# A minibinder against a luciferase-like domain: reading the strand and helix contacts

The starting design is a 93-residue minibinder that sits with its first strand and first helix against a luciferase-like domain-containing protein from Pseudomonadota. Nothing here rests on binding measurements; every structure and effect is predicted.

Target sequence: MSSNQVVYGMAMRNFVAYPELPDPAALIERGVWLEDLGFESVWVWDHILLGVEPHFPIIESLSLLTALAVKTSTIKLGTGVLILPLRNPVILAKQLSSMDVISGGRLLLGLASGWYKREFDAVGIDFHQSGAGSWTRTWIFWSPCGPRTRLPASTRHTI

Starting binder: DESFQIFAEGPGGRVFFVDLRQDDDGRLTAEVYAADSDRSVEFEIFTEDDELVIQKRRDKDGDDDELLASFPFAGDVDLLRVLSKLLELFERS

In silico complex, binder last:
Amino acid sequence: MSSNQVVYGMAMRNFVAYPELPDPAALIERGVWLEDLGFESVWVWDHILLGVEPHFPIIESLSLLTALAVKTSTIKLGTGVLILPLRNPVILAKQLSSMDVISGGRLLLGLASGWYKREFDAVGIDFHQSGAGSWTRTWIFWSPCGPRTRLPASTRHTI
Amino acid sequence: DESFQIFAEGPGGRVFFVDLRQDDDGRLTAEVYAADSDRSVEFEIFTEDDELVIQKRRDKDGDDDELLASFPFAGDVDLLRVLSKLLELFERS
């Protein structure tokens, strides 16, 4: 097998340890750099809150991916992974469809149920009734012709 | 103090992970594993004498680090070429 048949993605850390602050320009520059290197995808972490006092400053995942979409042209943009219960589903659907248009169909969605009760409390969602605590990692290929779902054989045991 | 997780999907949909971390000395440690296996291998990556060097990181008990690969370092890091070599070395180990 040649290395030309292998595709690479990177999880890019959109958070830092307190008291540092994330540098959005540097994160965008890294995304452009990954595209120039030939990476197929870049992924960012999704949390509203992260860490235990002090919390880790984090740039919100969908906002960062939208900024990356404007500054890149080919690299796929993923959530690794989006915590679905933290958001109103109608508003989220509008956000994702808008991001799909902005990116020209480059969104990939990994979805999960979440695990961090404090961020559920912060958004006013009952942690125990939300289905939180179930771990799911998926690759969902989203395109203008409709969503596609793809699970690598290696990750399906975590759904 | 930076760490990165890279994943690779090969022919047939087989998935590998490369967990990179950088030590204080500028060396990288790469832990390579397949998603469908418990086996992992750690490599160290550094520059020496204008070459990028990959060694297999031995656990304990006296084994010396073994030179596994080197290639010219022209001031830029060809990350995909390094990743491809790591996957090759992992599968041979």

The binder's first strand pairs with a target strand, with Gln5, Phe7 and Glu9 making backbone hydrogen bonds to target Ala11, Gly9 and Val7. Alongside it, the binder helix lays Leu79, Leu80, Leu83 and Leu87 over a patch formed by target Tyr8, Leu37, Gly38 and Phe39.

Each variant is built on the best design so far, called the reference, and compared with it.

## The middle of the strand and the helix face

F7K in the binder is expected to lower affinity sharply. Phe7 rests against target Gly9 and Trp43, whereas the lysine variant has no reliable bound pose. A flexible, charged side chain is probably a poor substitute for a ring beside tryptophan.

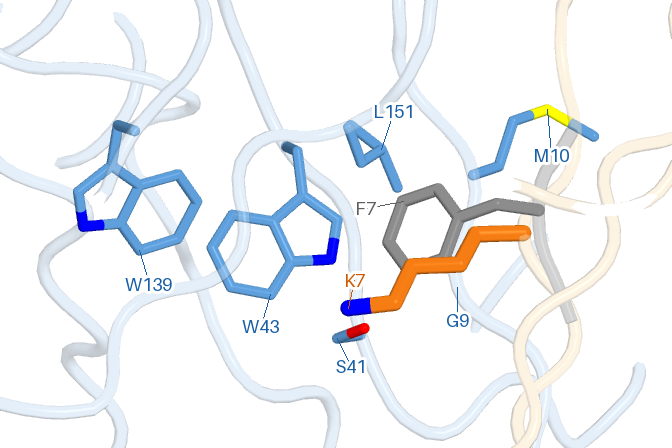
F7K, with the old side chain in gray, the new one in orange, and target residues including Gly9 and Trp43 in blue. In every panel, a dashed line is a polar contact in that particular model; the text goes by what most predictions agree on, which may be fewer bonds.

For I6A with L79D, the predicted result is a large loss relative to the reference. Binder Ile6 normally covers target Met10 and Phe39, and Leu79 covers target Leu37 and Phe39. The variant cannot be placed with confidence. Shrinking one hydrophobic side chain and charging the other could each be responsible.

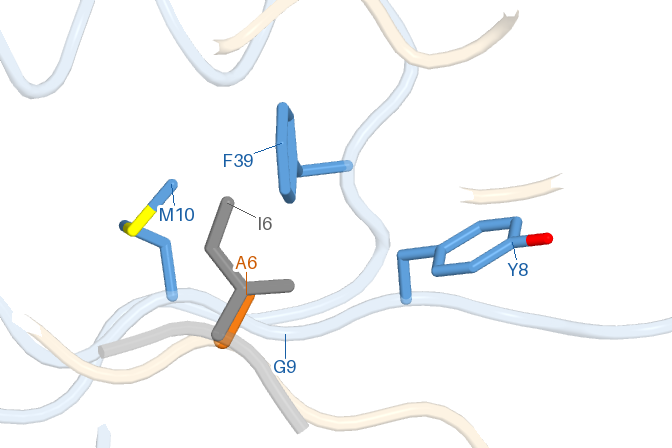
I6A beside target Tyr8, Gly9, Met10 and Phe39.

The S84D variant is predicted to bind more tightly than the reference. Aspartate keeps the backbone hydrogen bond that serine makes to target Tyr8, and adds a side-chain hydrogen bond and packing there. Binder Leu87 also reaches target Val6. A carboxylate is a good acceptor for a tyrosine hydroxyl, which may explain the gain. S84D is carried forward.

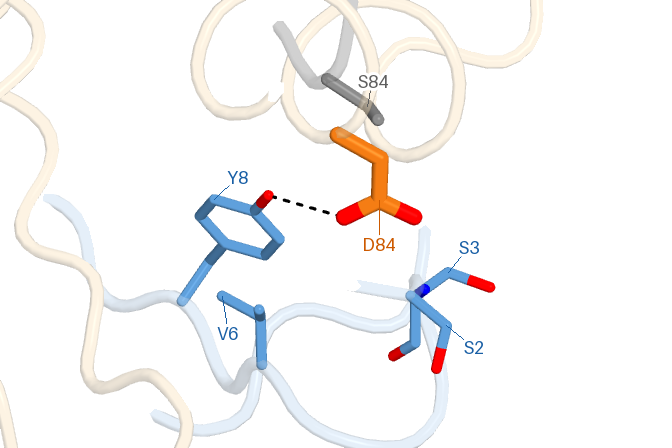
S84D with target Ser2, Ser3, Val6 and Tyr8.

## The strand's ends and the length of the helix

If E2R is introduced, the computed verdict is weaker binding. Binder Glu2 forms a salt bridge with target Arg30, while arginine finds no lasting partner, and binder Phe7 also loses contact with target Met10. Placing two positive charges near each other is a plausible cause.

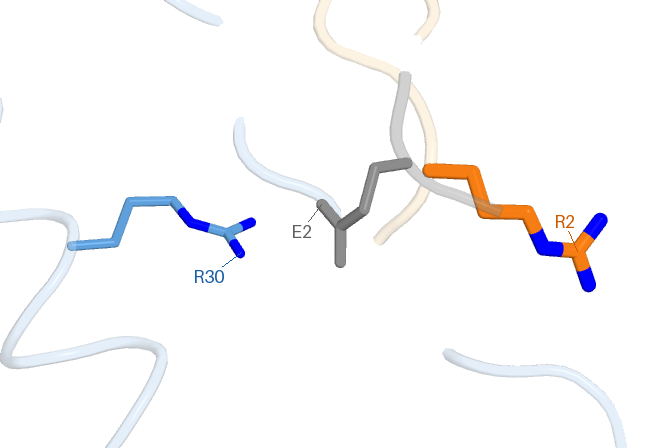
E2R and target Arg30.

With the reference as baseline, E9Y, L79F and L83W together greatly lower predicted affinity. Beforehand, Glu9 pairs with target Val7 and the leucines lie on the patch around target Phe39; afterwards, no convincing complex emerges. Three aromatic replacements may overcrowd the interface, though their effects cannot be separated.

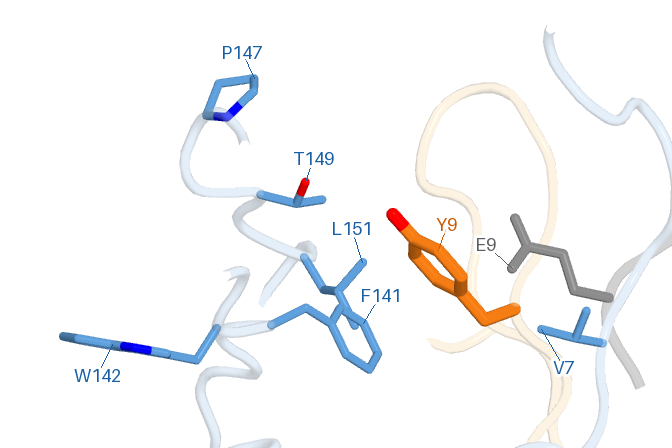
E9Y among target residues including Val7, Phe141 and Trp142.

V82I is expected to leave affinity essentially intact. The pose shifts, but neither valine nor isoleucine holds a contact with the target, so the added carbon seems to have little to offer. The reference stays.

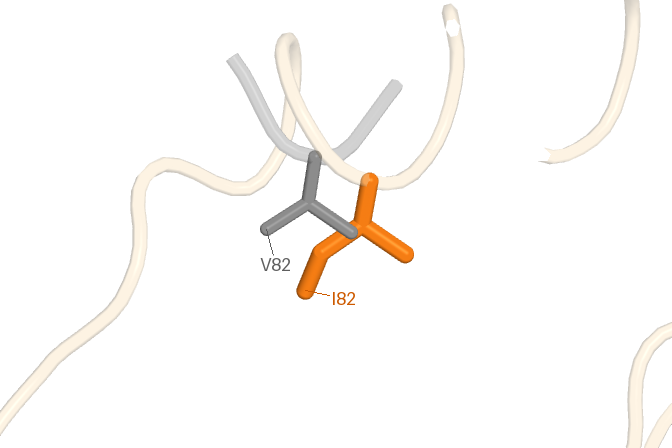
V82I, with no target residue near enough to draw.

Pairing D1S with V77Q gives a predicted gain over the reference. Binder residue 1 has no stable target contact either way, and Gln77 only grazes target Leu37, which valine does not engage. The clearer change is next door, where binder Asp76 now hydrogen-bonds to target Trp33 and lies against it. The benefit may therefore be indirect, and neither mutation can take sole credit. Both are carried forward.

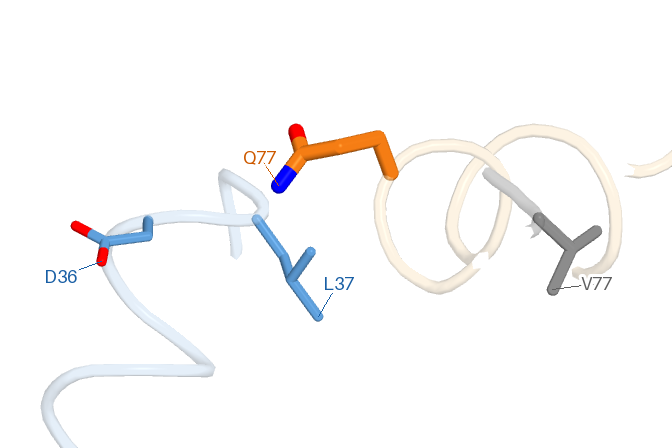
V77Q near target Asp36 and Leu37, with the old binder laid onto the new pose.

## Around target Tyr8 and the second strand

The variant carrying F4I, L83I and L87I is modelled as binding far less tightly. Position 4 keeps target Met10 but loses Arg30, position 83 keeps target Tyr8 but loses the Phe39 contact it has in this reference, and position 87 disengages. Target Tyr8 also loses its packing with binder Ile6 and its hydrogen bond to the Asp84 backbone. Isoleucine is hydrophobic but branches close to the backbone, so shape appears to matter as well as greasiness.

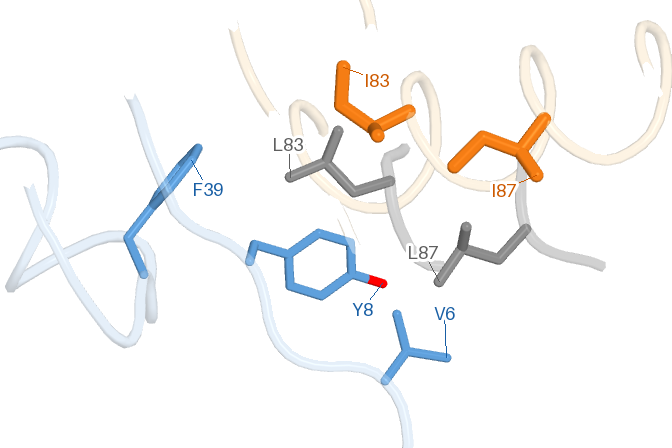
L83I and L87I beside target Val6, Tyr8 and Phe39.

Introduce I6V, L80F and L87Q, and the prediction is severely impaired binding. The shorter Val6 of the binder no longer reaches target Phe39, and Gln87 merely brushes target Val6 and Tyr8. Phe80 adds a contact with target Leu37, but binder Leu83 and Asp84 lose packing on target Phe39 and Tyr8, respectively. The larger ring apparently does not make up for a looser fit around it.

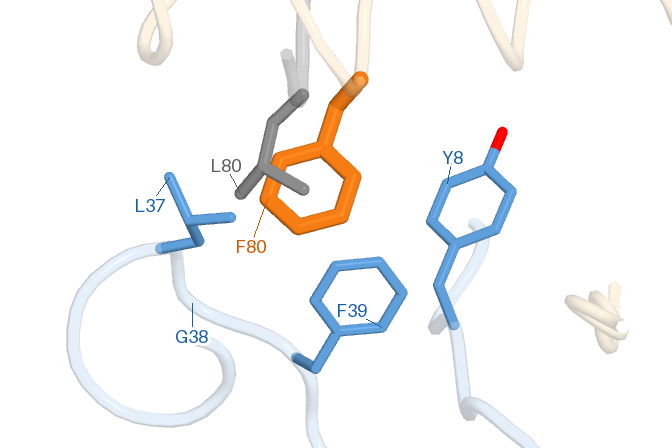
L80F with target Tyr8, Leu37, Gly38 and Phe39.

Against the reference, A8G keeps computed affinity near baseline. Alanine's packing on target Tyr8 gives way to glancing contacts with target Val6, Val7 and Tyr8. The pose moves, and binder Ser3 loses its hydrogen bond to target Arg13. Both the methyl group and that bond seem dispensable here, but the mutation is not kept.

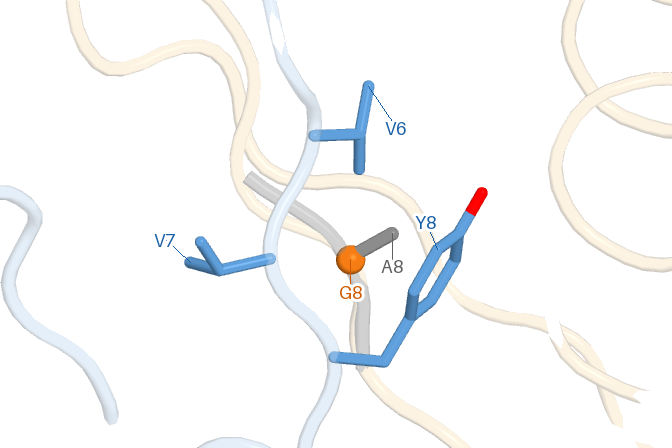
A8G alongside target Val6, Val7 and Tyr8.

L83E is expected to weaken binding drastically. Leu83 nestles against target Tyr8 and Phe39, and with glutamate there is no dependable pose. The likely reason is the cost of burying a negative charge against aromatic rings.

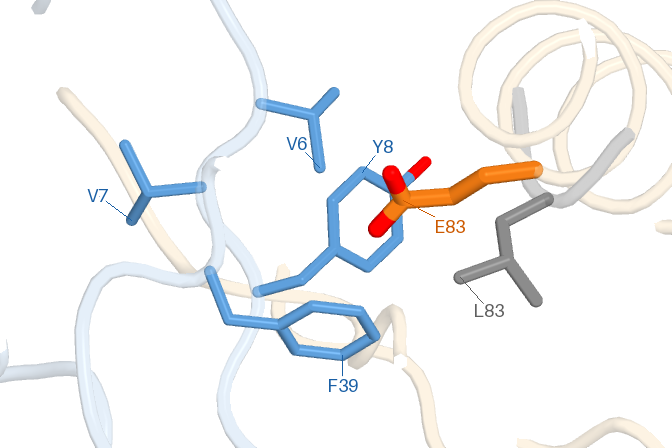
L83E near target Tyr8 and Phe39, with the variant laid onto the earlier design's pose.

For V15I, on the binder's second strand, the predicted result is parity. Valine has no persistent target contact in this reference, and isoleucine only skims target Arg150. The salt bridge from binder Glu2 to target Arg30 disappears at no evident cost, suggesting that E2R does more harm than simply removing it. The reference is unchanged.

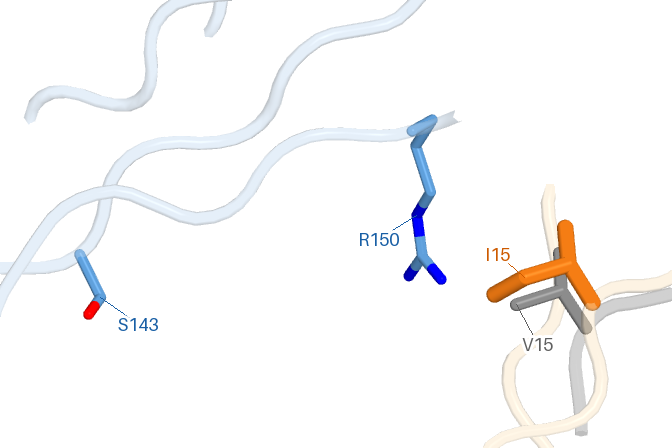
V15I with target Ser143 and Arg150.

The I6S and L80Q variant is predicted to bind much less tightly. In a shifted pose, binder Ser6 keeps target Met10 and hydrogen-bonds to the Gly9 backbone, but loses Tyr8 and Phe39. Gln80 stays on those two rings, trading contact with target Gly38 for a hydrogen bond to the Leu37 backbone. Binder Asp76 also gains target Leu37, while the Glu2 salt bridge goes. The new polar bonds probably fail to repay the lost hydrophobic burial.

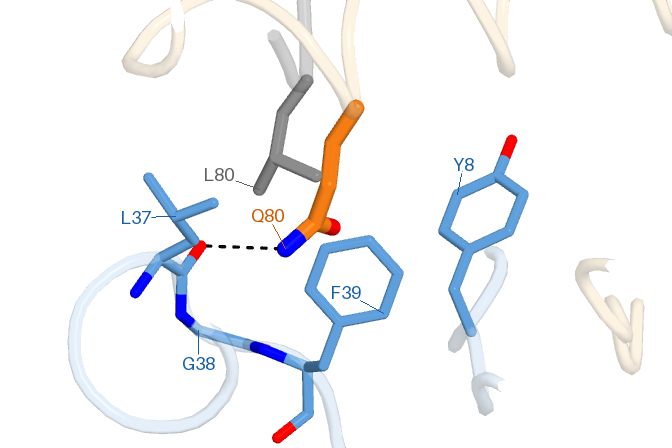
L80Q beside target Tyr8, Leu37, Gly38 and Phe39.

## The edges of the strand pairing and the loops

If G10L is introduced, binding is predicted to stay about the same. Leucine packs against target Val6, which glycine hardly reaches, and binder Pro11 settles on target Gln5 as the pose adjusts. These added contacts do not explain the flat result, and the reference stands.

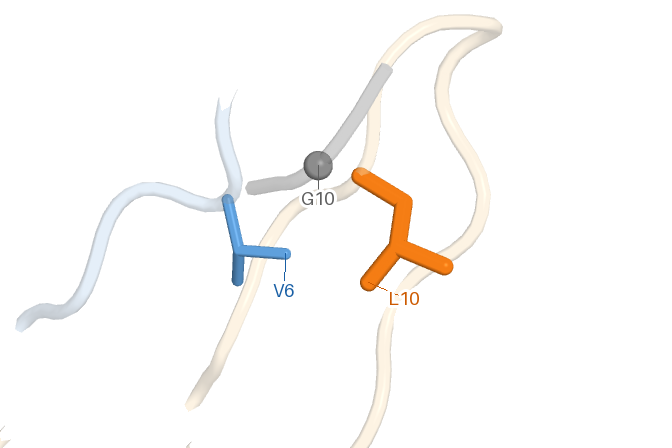
G10L and target Val6.

Relative to the reference, R39D holds predicted affinity roughly level. This binder loop position engages the target with neither charge, which is presumably why the reversal matters so little. It is not retained.

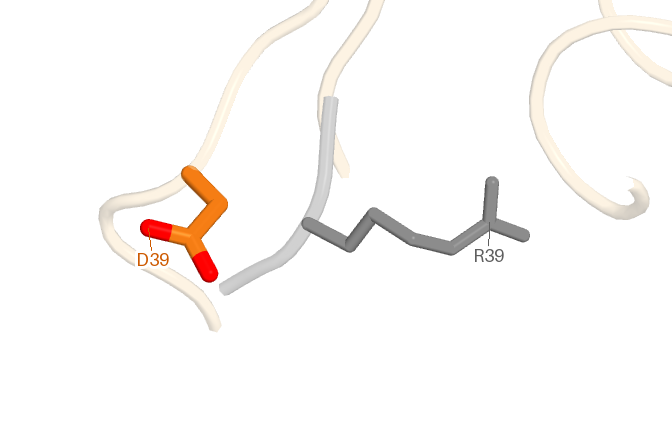
R39D, with no target residue within drawing distance.

Together, Q5D, G10L and V15I are expected to raise affinity. Asp5 preserves the backbone pairing with target Ala11 and adds a salt bridge to target Arg13. Leu10 again covers target Val6, while Ile15 makes no lasting contact. The pose shifts, bringing binder Phe4 onto target Trp33 and Pro11 onto target Gln5, while binder Ser3 lets go of target Arg13 and Ile6 leaves target Tyr8.

Since G10L and V15I are each neutral alone, the new charge pair is the likeliest explanation. Q5D is never tested by itself, however, so a joint effect remains possible. All three are carried forward.

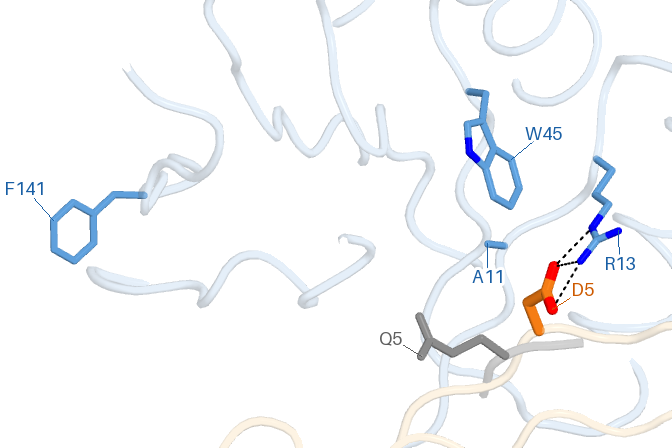
Q5D with target Ala11, Arg13, Trp45 and Phe141.

For L28I with S40A, the computed result is about even with the reference. Binder position 28 has no stable target contact before or after, and Ala40 adds only a faint touch on target Arg156. Both seem too peripheral to matter, and neither is kept.

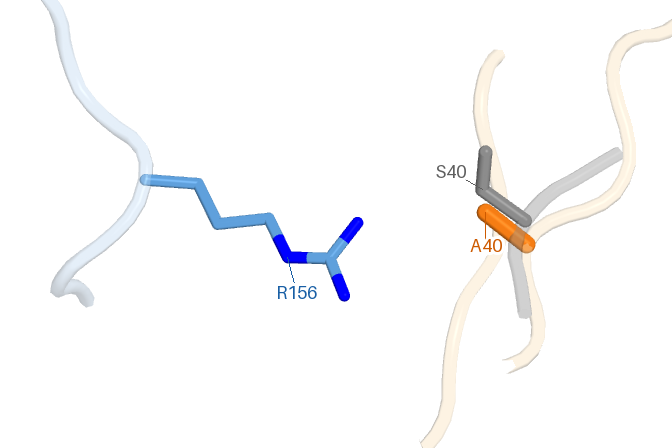
S40A and target Arg156.

## The interface as a whole

The best design overall carries D1S, Q5D, G10L, V15I, V77Q and S84D. It is predicted to bind far better than the starting design, with a confidently modelled interface.

Final binder: SESFDIFAELPGGRIFFVDLRQDDDGRLTAEVYAADSDRSVEFEIFTEDDELVIQKRRDKDGDDDELLASFPFAGDQDLLRVLDKLLELFERS

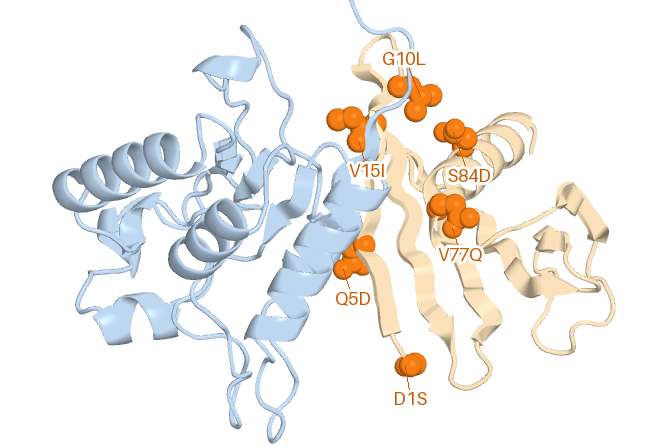
The final complex, with the target in pale blue, the binder in pale orange, and side chains that differ from the start as orange spheres.

The predictions favor a binder strand paired with target Val7, Gly9 and Ala11, presenting Phe4 and Ile6 toward target Met10 and an aromatic Phe7 toward target Trp43. On the helix, they favor keeping leucines at 79, 80, 83 and 87 over the target's Tyr8 and Phe39 patch. Single mutations support this at binder positions 7 and 83; the evidence for the others comes from combinations.

Around that hydrophobic core, the favored design places acidic side chains beside suitable partners: Asp84 at target Tyr8, Glu2 at target Arg30 and, less certainly, Asp5 at target Arg13 and Asp76 at target Trp33. The predictions argue against charging the core, exchanging its packing for polar bonds, reshaping several of its side chains at once, or facing target Arg30 with another arginine.